The target was a DUF493 domain-containing protein.

Target sequence: MSEDKSIESFKSALNDNHDWPCPYTFKFIVPVDSAQEVLSHFDVAPICERPSKSGRFISYTLEMTVTSAEHVLSLYGRVSHIKGVITL

Starting minibinder sequence: MSEKLKQEVLRMLRKLLDTVVSIAVSMIRNNKGLSEKEKAQEIDDAHDIYDVAQEMAEDILNQ

The predicted pose of the binder on its target:
């Protein structure tokens, strides 16, 4: 995956604010049609899921131990290609 | 985090989310590739998404 200035700034912020390995929380809002694909990239179940008012979107909160900023970026990279996914 | 600080951060986050929704709605309205019915649906989806995002932020900060 190619890097740009936004990715490097995010990576620096991750390293500045965490002592790896540590628990990390991922939060996504996904179209219901994409939910299973998003979850397939994680080997943990979400600790919270909340459908939107219309039922067309679901928010997920996942918590897991991550080992590095690169580990976080890898997970975001795998999910970011899924249509309609919003990362929080 | 003190309760006062939590409420101030929450207020700032709500303001930011309101701004993001307004921008998204404006982009949808300017999208010439969409019918008026499609625009209405996408605007409704944008509000639906940001209501959920606001609820998530409130839940985290008001624990």
């Amino acid at each position: 995956m190619s890097e740009d200035k936004s990715i490097e700034s995010f990576k620096s912020a991750l390293n500045d604010n965490h002592d790896w390995p540590c628990p990390y929380t991922f939060k996504f809002i996904v179209p219901v049609d994409s939910a299973q694909e998003v979850l397939s990239h994680f080997d943990v179940a979400p600790i919270c899921e909340r459908p939107s008012k219309s039922g067309r979107f679901i928010s997920y909160t996942l918590e897991m131990t991550v080992t590095s900023a690169e580990h976080v970026l890898s997970l975001y990279g795998r999910v970011s290609h899924i249509k309609g996914v919003i990362t929080l | 985090m003190s309760e006062k600080l939590k409420q101030e951060v929450l207020r700032m986050l709500r303001k930011l989310l309101d701004t993001v929704v307004s921008i998204a709605v404006s982009m949808i309205r300017n999208n010439k590739g969409l019918s008026e019915k499609e625009k209405a649906q996408e605007i409704d989806d944008a509000h639906d998404i940001y209501d959920v995002a606001q609820e998530m932020a409130e839940d985290i900060l008001n624990q």

All structures and outcomes below were predicted rather than measured, and real binding may differ.

## Mutant 1: D48F

D48, on the binder's second helix, hydrogen-bonded to target S52, S54 and the K53 backbone, and rested against F57. With phenylalanine here, the design ranked far higher and became the template. The binder shifted, and the ring settled against target R50, P51, S52, F57, I58 and S59. Covering this strand surface with an aromatic group was probably worth more than the aspartate's hydrogen bonds.

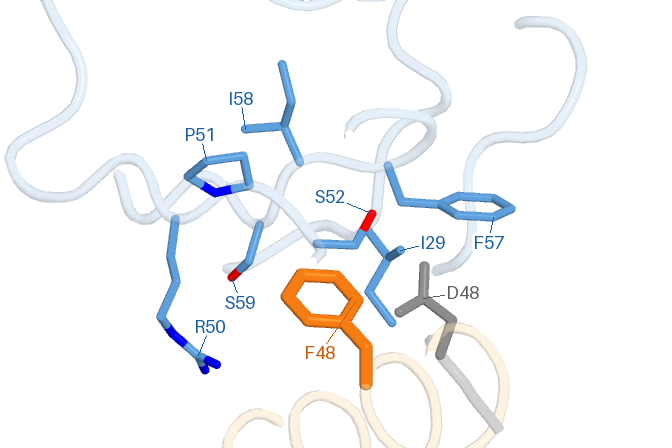
D48F, with the old side chain in gray, the new in orange, and target residues including P51, S52 and F57 in blue. Only one of the repeated predictions is pictured each time, with dashes for its possible hydrogen bonds; the text goes by what most predictions agree on, which may be fewer bonds.

## Mutant 2: D45L

One turn earlier, binder D45 formed a salt bridge with target R56, hydrogen-bonded to S54 and touched F57. Leucine was predicted to be strongly deleterious. It met target F57 and I86 in an altered pose, but this nonpolar contact apparently could not replace the carboxylate's hold on the polar loop.

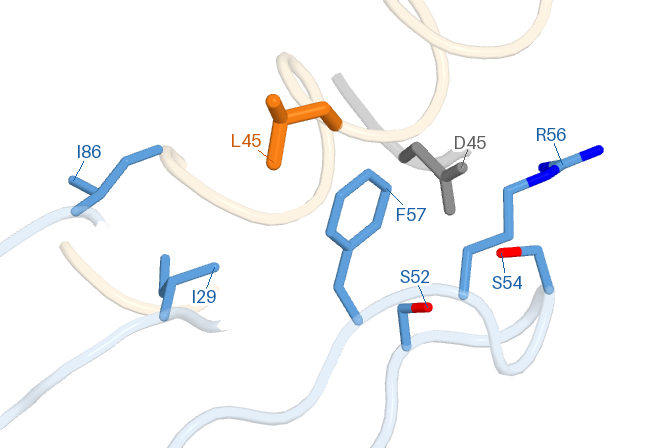
D45L beside target S54, R56, F57 and I86.

## Mutant 3: F48D+V52L

This mutant removed the ring lying beside target P51 and F57 and enlarged binder V52, which touched target K27, I29 and S59. It ranked far below the template. The binder moved, D48 regained its loop hydrogen bonds, and L52 took over much of the ring's former surface. Given mutant 1, losing phenylalanine probably accounted for much of the drop.

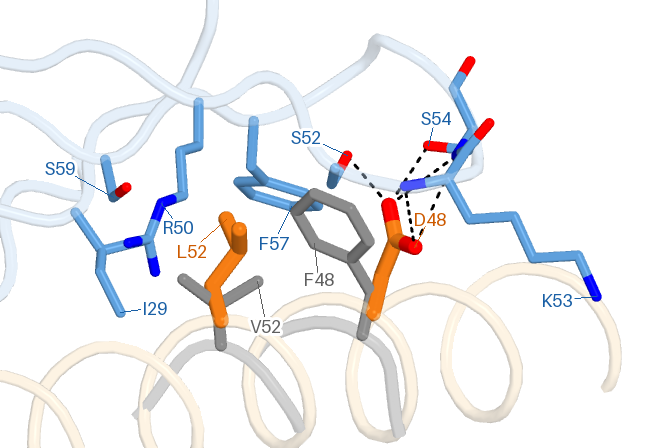
F48D+V52L near target I29, S52, S54 and F57, with the old binder superimposed on the new pose.

## Mutant 4: M56E+D59Y

Binder M56 lay across target K27, F28, I29 and L88, while binder D59 paired with the charge of K27. The double mutant underperformed badly in silico. E56 retained only target K27 and L88, and Y59 found no lasting partner. Either placing a charge on a largely nonpolar patch or breaking the salt bridge could have been responsible.

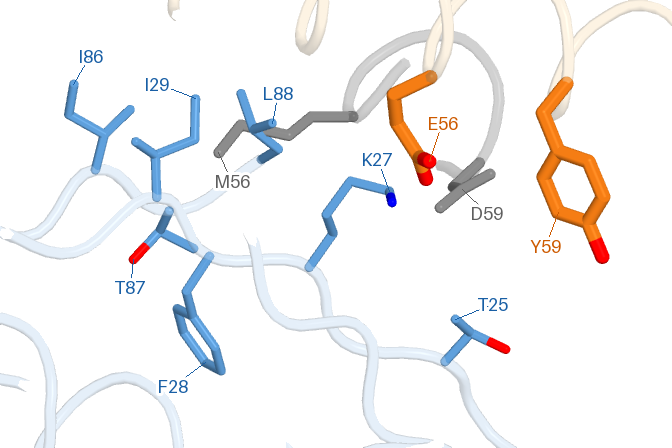
M56E+D59Y with target K27, F28, I29 and L88.

## Mutant 5: E42W+A53I

Binder E42 made a salt bridge with target R56, and binder A53 only grazed target I29 and L88. The mutant outperformed the template in silico, and both mutations were carried forward. W42 hardly reached target R56, but I53 now contacted target I86, and binder M56 added target T87. Fuller hydrophobic packing was a plausible cause, although neither mutation was tested alone.

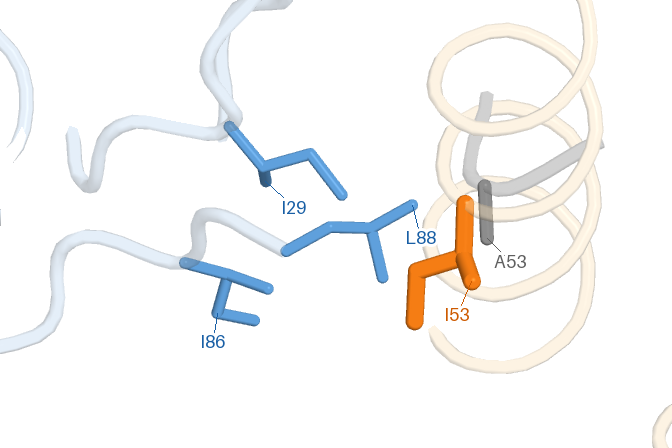
A53I facing target I29, I86 and L88.

## Mutant 6: A57W

Binder A57 made only glancing contact with target L88. Tryptophan in its place ranked lower. The indole did lie against L88, but binder M56 lost target T87, suggesting that the added bulk disturbed the neighboring packing.

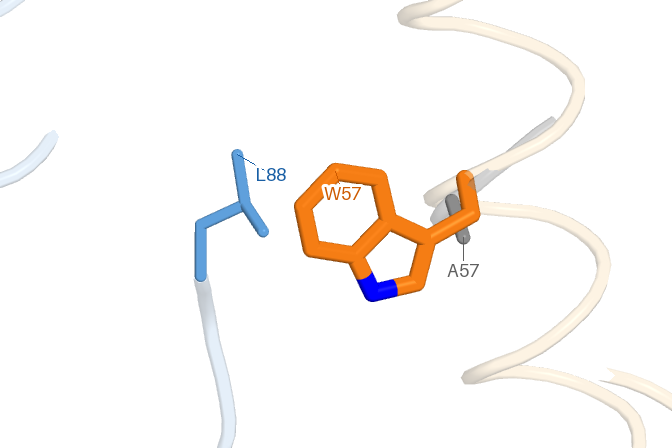
A57W next to target L88.

## Mutant 7: V52A+E55T

Binder V52 sat among target K27, I29 and S59, while binder E55 leaned on K27 and formed a salt bridge with target R50. Shortening both was predicted to be highly deleterious. A52 reached only target I29, T55 had no consistent contact, and binder M56 lost target F28. Thinner packing and the missing charge pair may both have contributed.

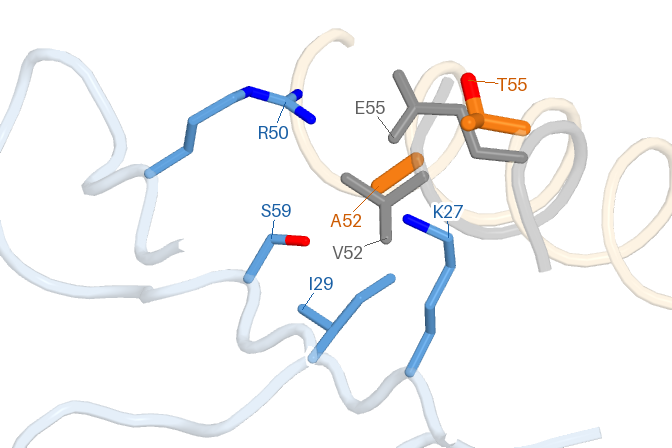
V52A+E55T with target K27, I29, R50 and S59.

## Mutant 8: D45L

This mutation recurred on the newer template, where binder D45 engaged target S52, S54, R56 and F57. Again the mutant ranked far lower. As before, the binder repositioned, with leucine against target F57 and I86. The same result in two backgrounds supported the idea that this loop's hydroxyls and positive charge favor an acidic partner.

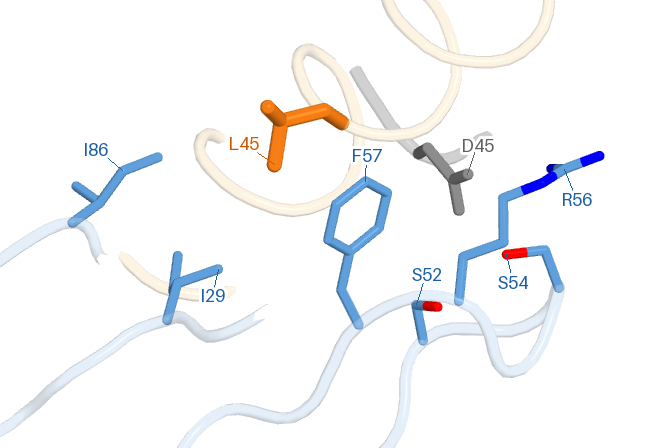
D45L near target S52, S54, R56 and F57.

## Mutant 9: I49Y

Binder I49 nestled against the hydrophobic strand residues I29 and F57 of the target. Tyrosine underperformed severely in silico. The binder could no longer be placed reliably, so no new contacts could be read. A long ring with a polar tip may simply not fit where the compact isoleucine did.

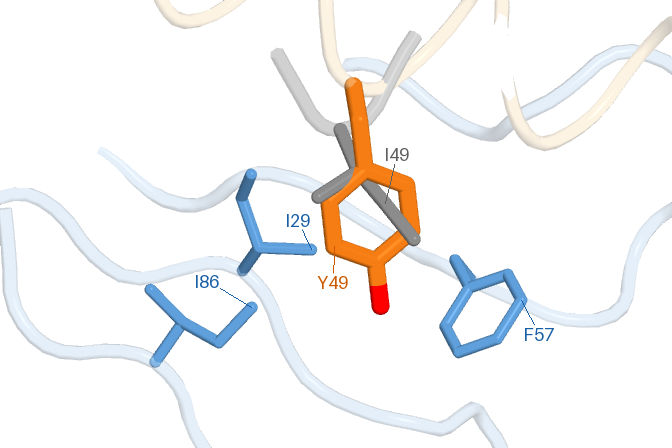
I49Y beside target I29, F57 and I86.

## Mutant 10: F48L+I49Y

Here the same tyrosine accompanied a change at binder F48, whose ring covered target R50 to S52 and F57 to S59. The pair ranked far lower than the template, and the binding arrangement was uncertain. A smaller neighbor evidently did not rescue Y49, and leucine's own effect could not be separated.

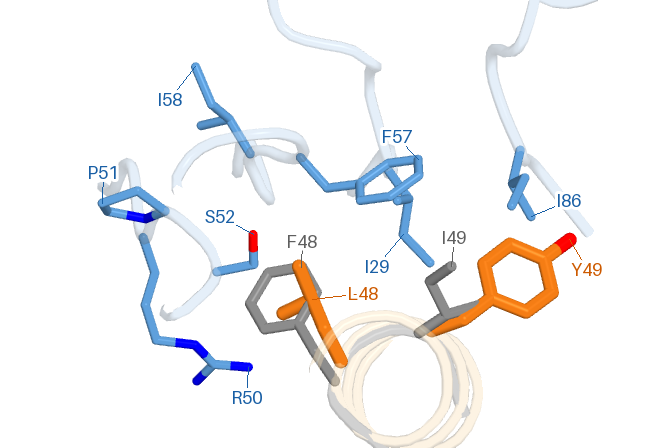
F48L+I49Y, overlaid on the template's pose, with target I29, P51 and F57.

## Mutant 11: D45I+M56I

Binder D45 held the target loop around S54 and R56, while binder M56 spanned target K27 to I29, T87 and L88. Isoleucine at both positions was predicted to be very deleterious, and no dependable complex emerged. Losing the carboxylate probably hurt as it had with D45L, and the shorter, branched I56 may also have lacked methionine's reach.

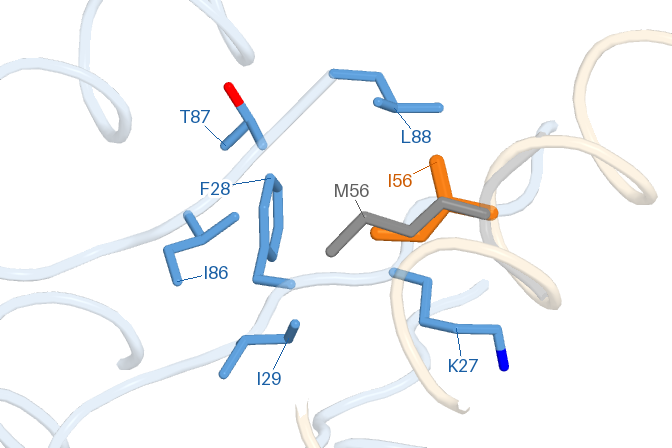
M56I, overlaid on the template's pose, near target K27, F28, I29 and L88.

## Mutant 12: I49Y+I53V

Binder I49 contacted target I29 and F57, and one turn along, binder I53 contacted target I86. Replacing both sent the design far down the ranking and left its position on the target unresolved. Since I49Y alone had done likewise, this said little about valine at position 53.

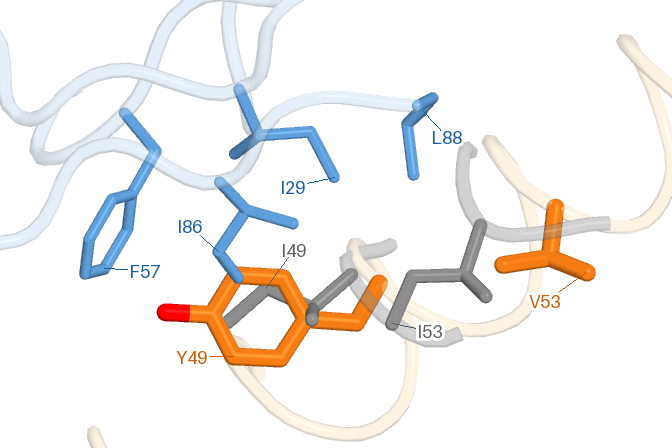
I49Y+I53V with target I29, F57, I86 and L88.

## Mutant 13: F48W+I49K

Binder F48 and I49 both touched target F57, with the ring also reaching target P51 and the isoleucine target I29. This mutant underperformed by a wide margin in silico. Without a trustworthy pose, contacts could not explain why. Burying lysine's charge on a hydrophobic surface was a likely cost, and tryptophan may have been too large.

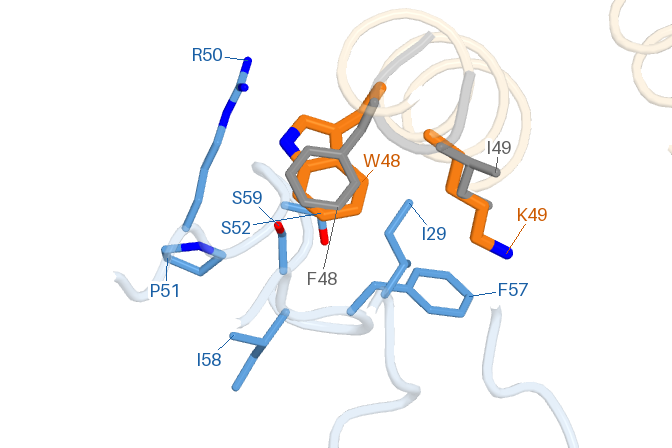
F48W+I49K among target I29, R50, P51 and F57.

## Mutant 14: V52L

Binder V52, lodged against target K27, I29 and S59, was now mutated alone. Leucine ranked far lower despite adding just one carbon. It kept target I29 and S59 but lost K27, while binder F48, E55 and M56 lost target S59, K27 and F28, respectively. The longer side chain probably crowded a snug site and loosened its neighbors.

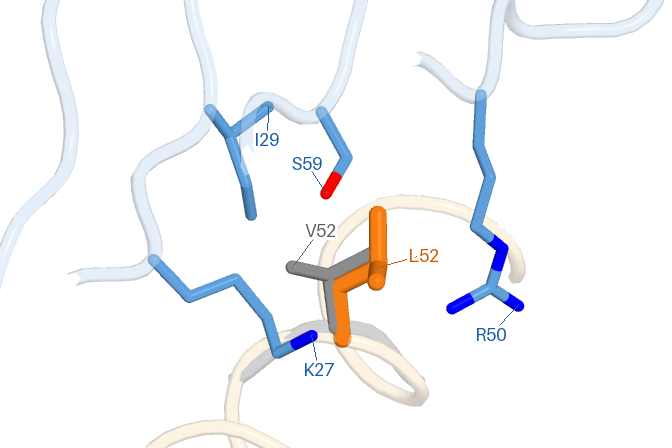
V52L with target K27, I29, R50 and S59.

## Mutant 15: A57Y

Tyrosine replaced binder A57, the small residue that just brushed target L88. The change was predicted to be deleterious. Y57 rested on L88 and binder E55 gained a salt bridge with target K27, yet binder M56 again lost target T87. As with tryptophan, a large ring here seemed to disrupt more than it added.

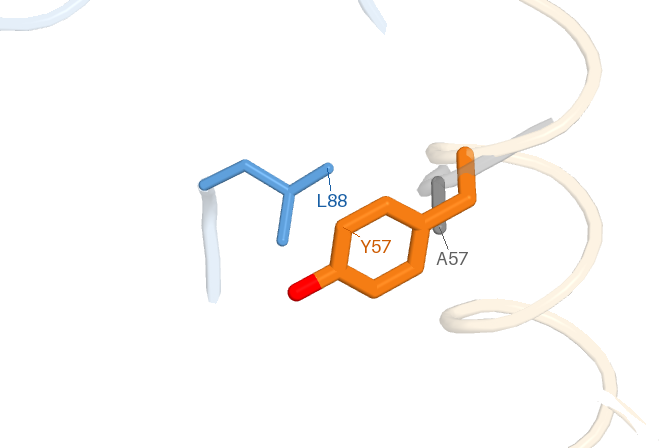
A57Y next to target L88.

## Mutant 16: W42E+I60L

Binder W42 lay only marginally within reach of target R56, and binder I60 touched target L88. Together the mutations were predicted to be roughly neutral, and the template was kept. E42 restored the salt bridge with target R56, and L60 contacted target F10 as well as L88. Both positions may be tolerant, or opposing effects may have canceled.

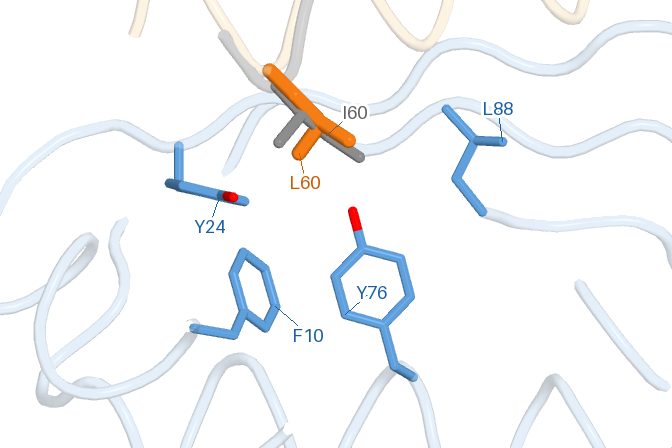
I60L near target F10, Y24, Y76 and L88.

## Mutant 17: I49R

Arginine took the place of binder I49, the partner of target I29 and F57. The mutant ranked far lower, with no reliable placement on the target. Like tyrosine and lysine, arginine is longer and more polar than isoleucine, which probably suited this nonpolar site poorly.

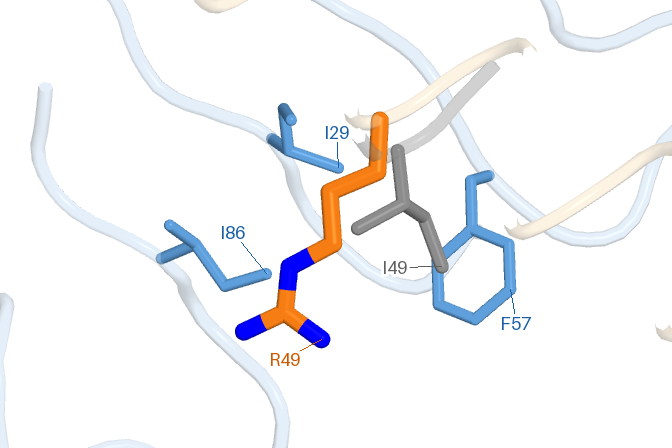
I49R beside target I29, F57 and I86.

## What the predictions favored

The best design was mutant 5, which carried E42W+D48F+A53I relative to the start and ranked far above it.

Final sequence: MSEKLKQEVLRMLRKLLDTVVSIAVSMIRNNKGLSEKEKAQWIDDAHFIYDVIQEMAEDILNQ

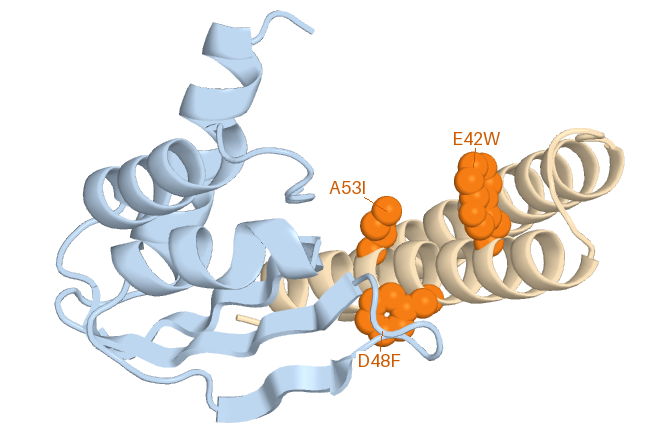
The final complex, with the target in pale blue, the binder in pale orange and the side chains of E42W+D48F+A53I as orange spheres.

The predictions favored a binder helix with a closely fitted hydrophobic face: phenylalanine at 48 beside target P51 and F57, isoleucine at 49 and valine at 52 against target I29, and methionine at 56 stretching toward target L88. Isoleucine at 53 extended this face to target I86, though its benefit was seen only together with E42W.

Acidic residues bordered that face. The clearest case was aspartate at binder position 45, facing target S52, S54 and R56. Binder E55 and D59 paired with target R50 and K27, but, like M56, were changed only in double mutants. Binder positions 42 and 60 appeared more permissive, on the evidence of one paired change.

The changes that the predictions disfavored in the binder were a hydrophobic residue at 45, a long polar or charged one at 49, leucine in place of valine at 52, and a large aromatic ring at 57.